The target was a Ras-related Rab protein from Protostomia, one of the small GTPases that direct membrane traffic. Its binding site consisted of helical surface, where hydrophobic side chains lay among glutamates, and adjoining polar loops.

Target sequence: MNDTYPVPDEKLFKVLIVGDPTVGKTSFVQRYVQNTFRKDYKGTVGVDFALKVVRTSENQTVKLQLWDIAGQERFTWMTRVYYKDSHGCIIMFDLGKDNSLENIIKWKNDVDSKCKAPDGSPLPCILLANKCDLPDKQVTREELESFHKQHNFIGWTETSAKEGIMVNESMKFLMEIMLRRESNSTEPMSDSIRLDVPPPRTQGTGSQNEEN

Starting nanobody (VHH): DVQLVESGGGLVQAGGSLRVSCAASGRTVSDLSMGWFRQAPGKEREFVAAIREFVNYAYYADSVKGRFTISRDSAKNTVYLQMNSLKPEDTAVYYCAAVRGLGSRYVYEPDKYAYWGQGTQVTVSS

In silico complex, binder last:
Amino acid sequence: MNDTYPVPDEKLFKVLIVGDPTVGKTSFVQRYVQNTFRKDYKGTVGVDFALKVVRTSENQTVKLQLWDIAGQERFTWMTRVYYKDSHGCIIMFDLGKDNSLENIIKWKNDVDSKCKAPDGSPLPCILLANKCDLPDKQVTREELESFHKQHNFIGWTETSAKEGIMVNESMKFLMEIMLRRESNSTEPMSDSIRLDVPPPRTQGTGSQNEEN
Amino acid sequence: DVQLVESGGGLVQAGGSLRVSCAASGRTVSDLSMGWFRQAPGKEREFVAAIREFVNYAYYADSVKGRFTISRDSAKNTVYLQMNSLKPEDTAVYYCAAVRGLGSRYVYEPDKYAYWGQGTQVTVSS
């Protein structure tokens, strides 16, 4: 419905979504895109992505290409295709799985080494702790707060594709970061979306910097 | 296979400070959850402090919180326990322990750690 045609400002961003198999990447993408076009799995050599169109203002539209690296022992020869010209990254892990921190680091190092902004800095990368609706979490919120800072993520949050928790909000946060980088804006974001986690927990007796 | 060797124990006056070290071999300390446990005469081994793999987030027993600091030096493949404001009650053999992939709720449990050092004696005189 655009029969009056001011010149729209259209942006296209490529977003990598990486993480081990079964962490819920596909469900996250489906939940975010809902019933919009999805590129189904194309067998052993297919590339799987979805397109989401977001109207951010009356005259601005952002097209997000969501590159979901599915099912992954085979993808190593395709990483050049996945990573080329990317603008942002999501690393997703499963809160209930052991050894998740090691695997996050492996993914982060791979992305950082192969994807760089024009100034040589790493892509903006958010960490999504998925399946927060399930019990028996193996990583605490306090650990994730320290971990994301230590490993240069721009933000983190717990998500649930099943319950729709923080799905839209995390994508909006990353999109706004990518928009600011595109414009080379030095002005503060007026109403930054926070990736803070919902209401406080009484988890854990351990601390780092909690006494201070 | 992981080997752990503690050092730095000794005799110190109450109120003093001491740093014990745990040198690891066979695996990088950043890839391990590392813990300190202690055992006083006639008592069970008890949790003191731990640091999880890949994150600088530390856990402390309530009795040492604010006085002890665990840290990791990847260049030397060593974990330290800095002990300040020492009390006679801190007198014990201090053991270093390690494991891969420990969930956060198990960090306090000695039976969840796979590798152990031989311990270093810390004695705090009054």

Residues are numbered sequentially along each chain, without an antibody numbering scheme. The nanobody's CDR2 lay against the target's helical residues, including L101, I105, E143 and F147, while CDR3 reached target E102 and the loop residues D136 and Q138. All structures were computed models, and every binding outcome was predicted from them rather than measured.

## Design 1: F54->R

In CDR2, F54 rested against target L101, E102 and I105, and its backbone hydrogen-bonded to target H151. With arginine there, the nanobody was predicted to bind far worse. No reliable pose emerged, but a charged side chain probably suited the leucine and isoleucine poorly, despite the nearby glutamate.

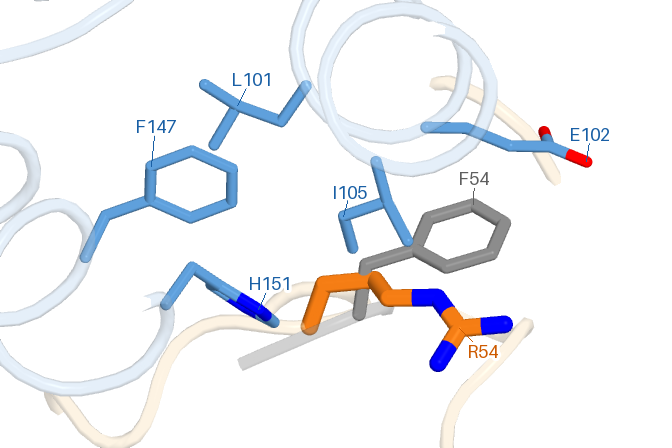
F54->R is shown beside target L101, E102 and I105, with the old side chain gray, the new one orange and target residues blue. Each close-up shows one of several predicted models, with close polar atoms joined by dashes; a bond that most other predictions lack is treated as absent in the text.

## Design 2: F54->Y/S104->P

This design added a hydroxyl to the same ring and replaced CDR3's S104, whose backbone hydrogen-bonded to that of target Q138. The predicted loss was large. The nanobody could not be placed with confidence, and this pair alone could not show which mutation was responsible.

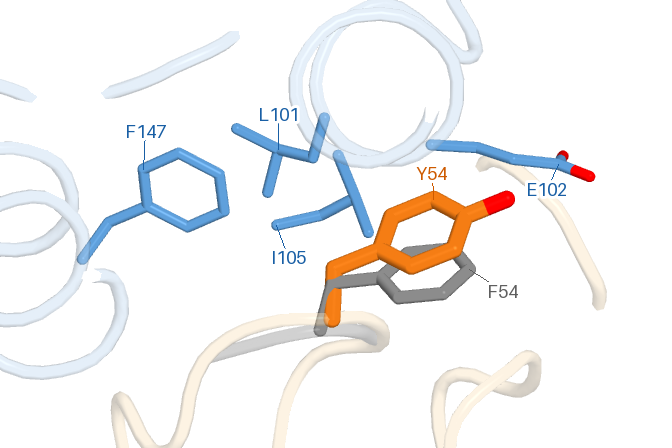
F54->Y is laid onto the earlier pose near target L101, E102 and I105.

## Design 3: S104->P

Here proline alone replaced the serine bonded to target Q138. Predicted binding was about unchanged, so the start remained the running best. Proline traded the hydrogen bond for packing against target Q138 and T140, which may have offset that loss and some lost CDR2 contacts. This cast suspicion on the tyrosine in design 2.

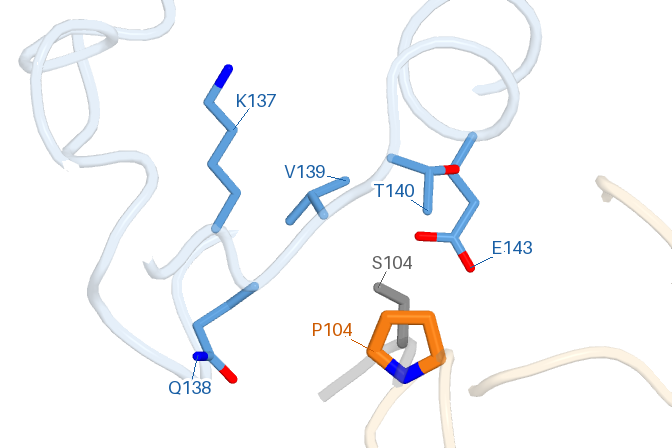
S104->P is shown with target Q138, T140 and E143.

## Design 4: G101->Y/S104->P

The proline opposite target Q138 was next paired with a mutation of CDR3's G101, which only grazed target D98 and N99. A predicted loss followed, with no dependable pose. Since proline alone had been tolerated, tyrosine may have been too bulky, at least in a stiffened loop.

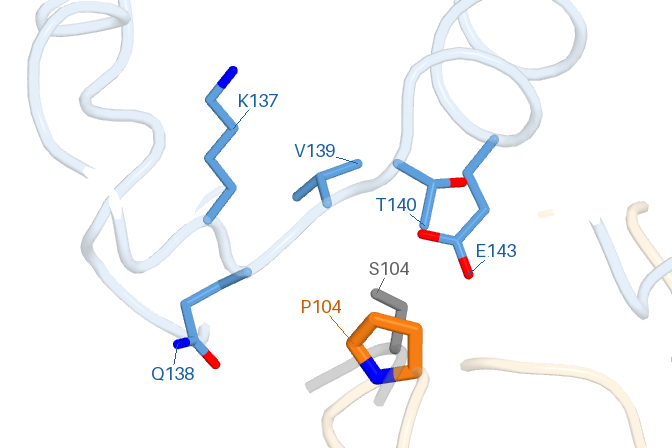
The S104->P mutation of this pair appears near target Q138, T140 and E143.

## Design 5: Y59->G

Y59 in CDR2 both leaned on target E143 and hydrogen-bonded to it. The glycine variant was predicted to bind worse. Its placement was uncertain, but removing the side chain presumably sacrificed both interactions.

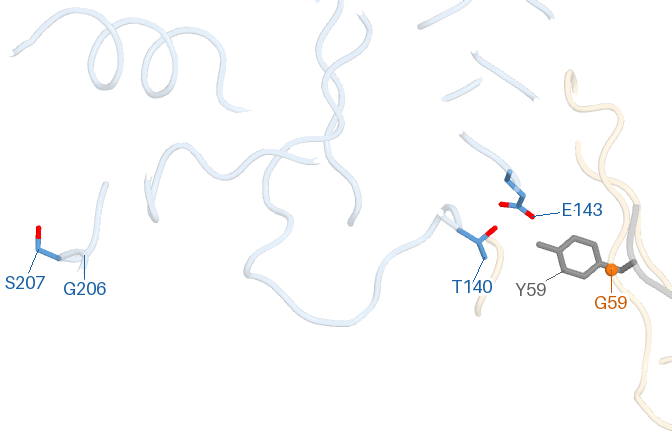
Y59->G is shown beside target T140 and E143.

## Design 6: S104->T

Threonine added a methyl group to S104, the backbone partner of target Q138. The prediction stayed roughly level, and serine was retained. Threonine kept the backbone bond, added hydrogen bonds to target E143 and the Q138 backbone, and touched target T140 and E143. These extra contacts did not explain the flat result.

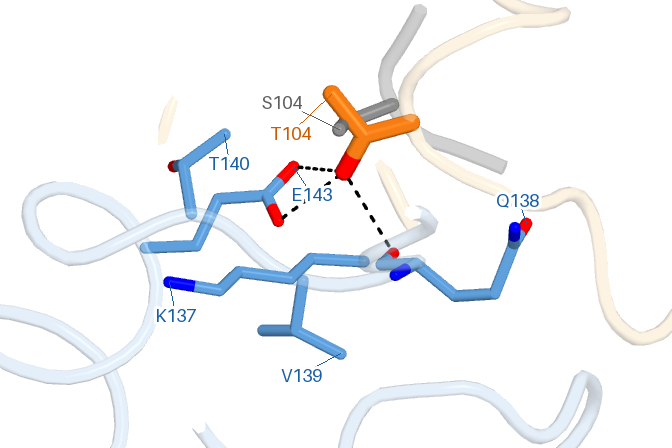
S104->T appears with target Q138, T140 and E143.

## Design 7: F54->L/Y108->I

F54 covered the target's L101 and I105 patch, whereas Y108 in CDR3 had no lasting target contact. Replacing both brought a large predicted loss and left the pose unresolved. Leucine may have covered the patch less fully than a ring, or Y108 may have supported the shape of CDR3.

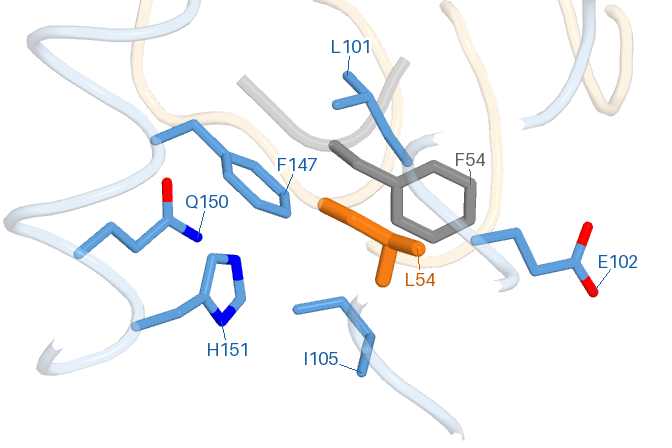
F54->L is shown among target L101, E102, I105 and F147.

## Design 8: G101->S

Serine replaced the CDR3 glycine that brushed target D98 and N99. This design was predicted to bind better and became the running best. S101 hydrogen-bonded to the backbone of target D98, the pose shifted, and binder S104 gained hydrogen bonds to target E143 and the Q138 backbone. A small polar side chain apparently fitted where tyrosine may not have.

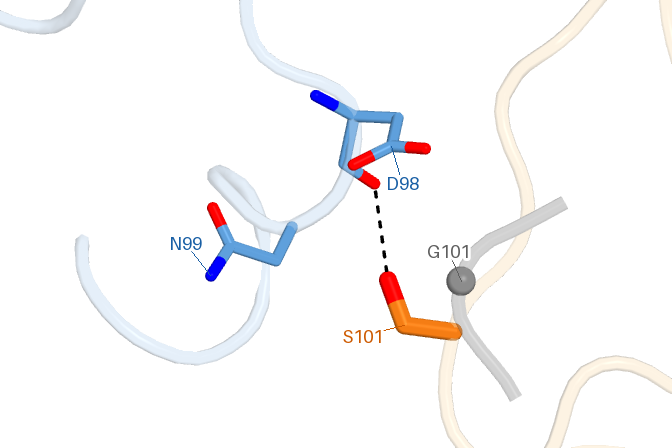
G101->S is shown next to target D98 and N99.

## Design 9: G103->N/S104->P

In CDR3, G103 made only glancing contact with target Q138, while S104 now hydrogen-bonded to both target Q138 and E143. The double mutant was predicted to bind far worse than the running best, and no convincing pose was found. Proline lacks serine's hydroxyl and backbone NH, which may have mattered more after the shift, although this design did not separate the mutations.

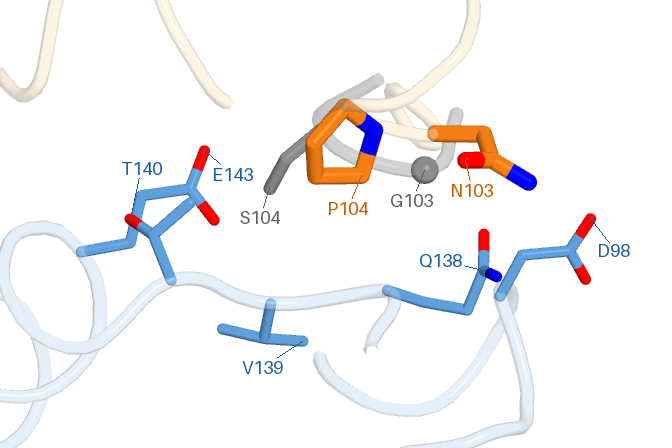
G103->N/S104->P is laid onto the earlier pose near target Q138, T140 and E143.

## Design 10: N56->D/Y57->F

In CDR2, N56 touched and hydrogen-bonded to target Q150, and its backbone bonded to target S146 and Q150. Its neighbor Y57 lay against target E142 and E143. Together the mutations gave a predicted gain, and both joined S101 in the running best. D56 kept only the backbone bond to target Q150, while F57 preserved the ring's packing. The tyrosine hydroxyl thus seemed dispensable, but the contacts did not account for the gain, and neither mutation could be credited alone.

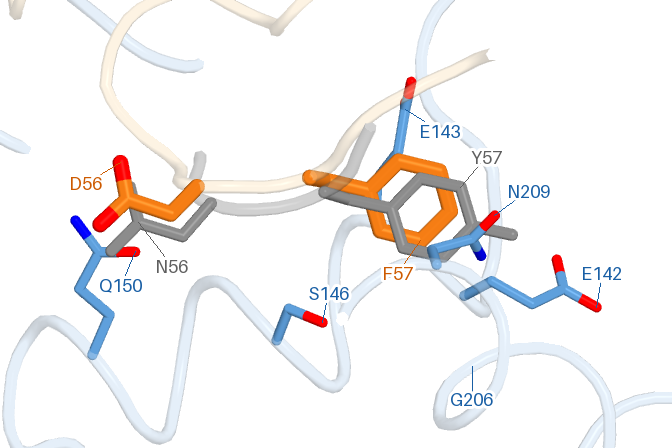
N56->D/Y57->F is shown near target E142, E143 and Q150, with the old binder laid onto the new pose.

## Design 11: G103->D

Aspartate replaced G103, which scarcely reached target Q138. The result was a large predicted loss, without a trustworthy pose. A negative charge near target D136 may have been repelled.

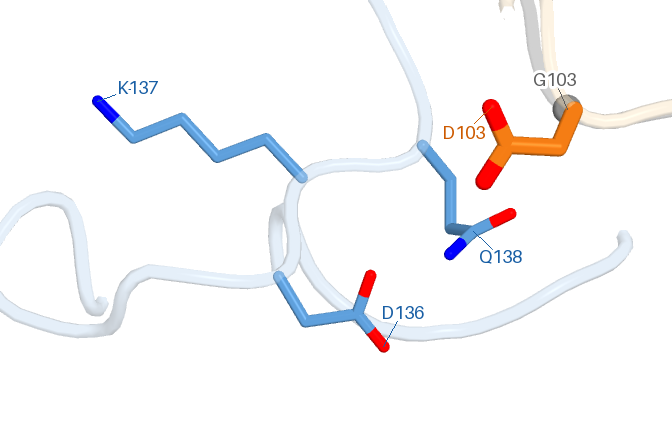
G103->D is laid onto the earlier pose beside target D136, K137 and Q138.

## Design 12: V55->N/A58->N

V55 nestled against target S146 and F147, while A58, also in CDR2, made no consistent contact. With asparagine at both positions, the nanobody was predicted to bind far worse. It had no well-defined pose. A polar amide was plausibly a poor partner for target F147, though the mutation at 58 could also have disturbed the loop.

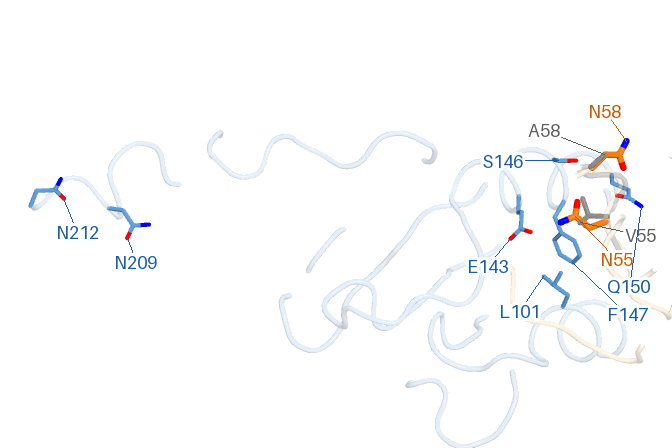
V55->N/A58->N appears with target E143, S146 and F147.

## Design 13: Y59->F

This mutation removed the hydroxyl through which Y59 hydrogen-bonded to target E143. Predicted binding worsened. F59 rested on the glutamate without that bond, and binder R52 lost its packing there. Together with the glycine variant, this suggested that the position needed the hydroxyl, since a ring alone fell short.

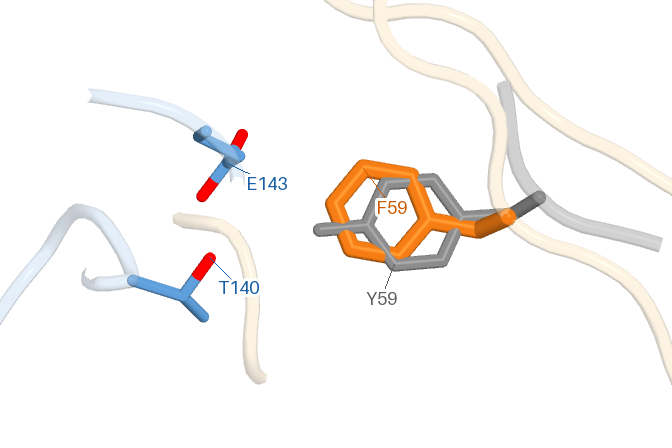
Y59->F is shown with target T140 and E143.

## Design 14: F54->G/V55->T

These CDR2 neighbors spanned the helical surface, F54 on target L101, E102 and I105, and V55 on target S146 and F147. Mutating both produced a large predicted loss and no credible placement. Removing the ring and adding polarity beside it probably stripped away hydrophobic contact, though each mutation's share was unknown.

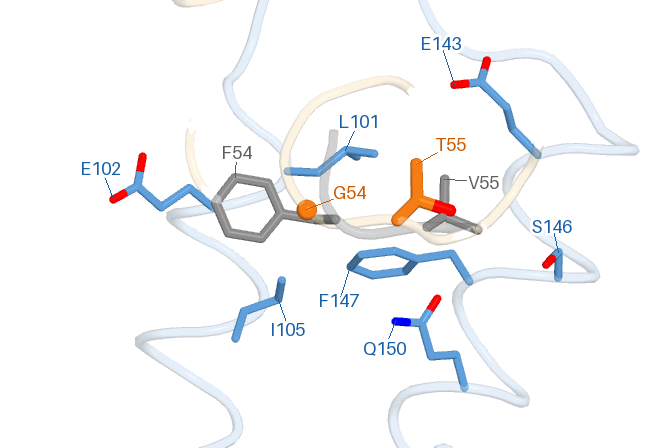
F54->G/V55->T is shown against target L101, I105, S146 and F147.

## Design 15: G103->N

Asparagine alone replaced the glycine at the edge of target Q138. The design was predicted to bind better and became the running best. N103 lay against that glutamine and hydrogen-bonded to it. Unlike the similarly sized aspartate, its neutral amide can donate hydrogen bonds, which likely suited this loop. The loss in design 9 therefore pointed to proline or to the combination.

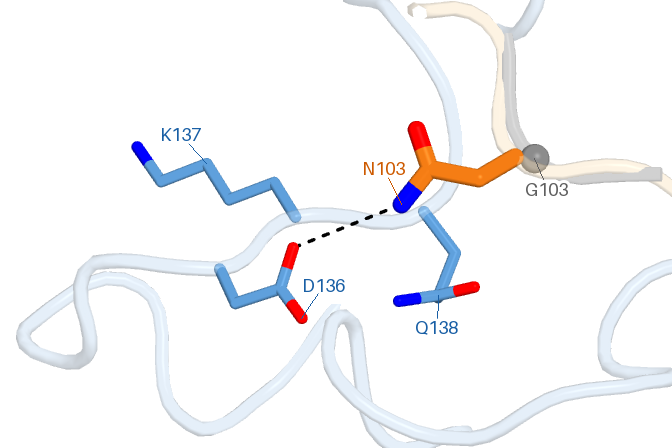
G103->N appears beside target D136, K137 and Q138.

## The overall best and the target's preferences

Design 15 was the overall best, carrying N56->D/Y57->F/G101->S/G103->N. It was predicted to bind far better than the start, with moderate confidence in the modeled interface.

Final sequence: DVQLVESGGGLVQAGGSLRVSCAASGRTVSDLSMGWFRQAPGKEREFVAAIREFVDFAYYADSVKGRFTISRDSAKNTVYLQMNSLKPEDTAVYYCAAVRSLNSRYVYEPDKYAYWGQGTQVTVSS

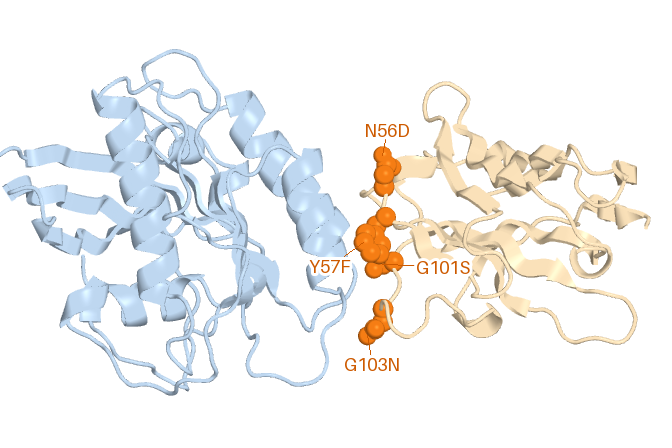
The final complex is shown with the target pale blue, the binder pale orange and the mutated side chains as orange spheres.

On the target's helices, the predictions favored hydrophobic CDR2 side chains: F54 against target L101 and I105, and V55 against target F147. Around target E143, they favored a salt bridge from binder R52, a ring at 57, and hydroxyls from Y59 and S104. The target's loops were best matched by compact, neutral hydrogen-bonding residues in CDR3: S101, which bonded to the backbone of target N99 in the final model, and N103 against target Q138.

The predictions disfavored every design that replaced binder F54 or V55, as well as removal of the Y59 hydroxyl and a negative charge at 103. Bulk at 101 and proline at 104 also looked risky, although their predicted losses appeared only in paired mutations.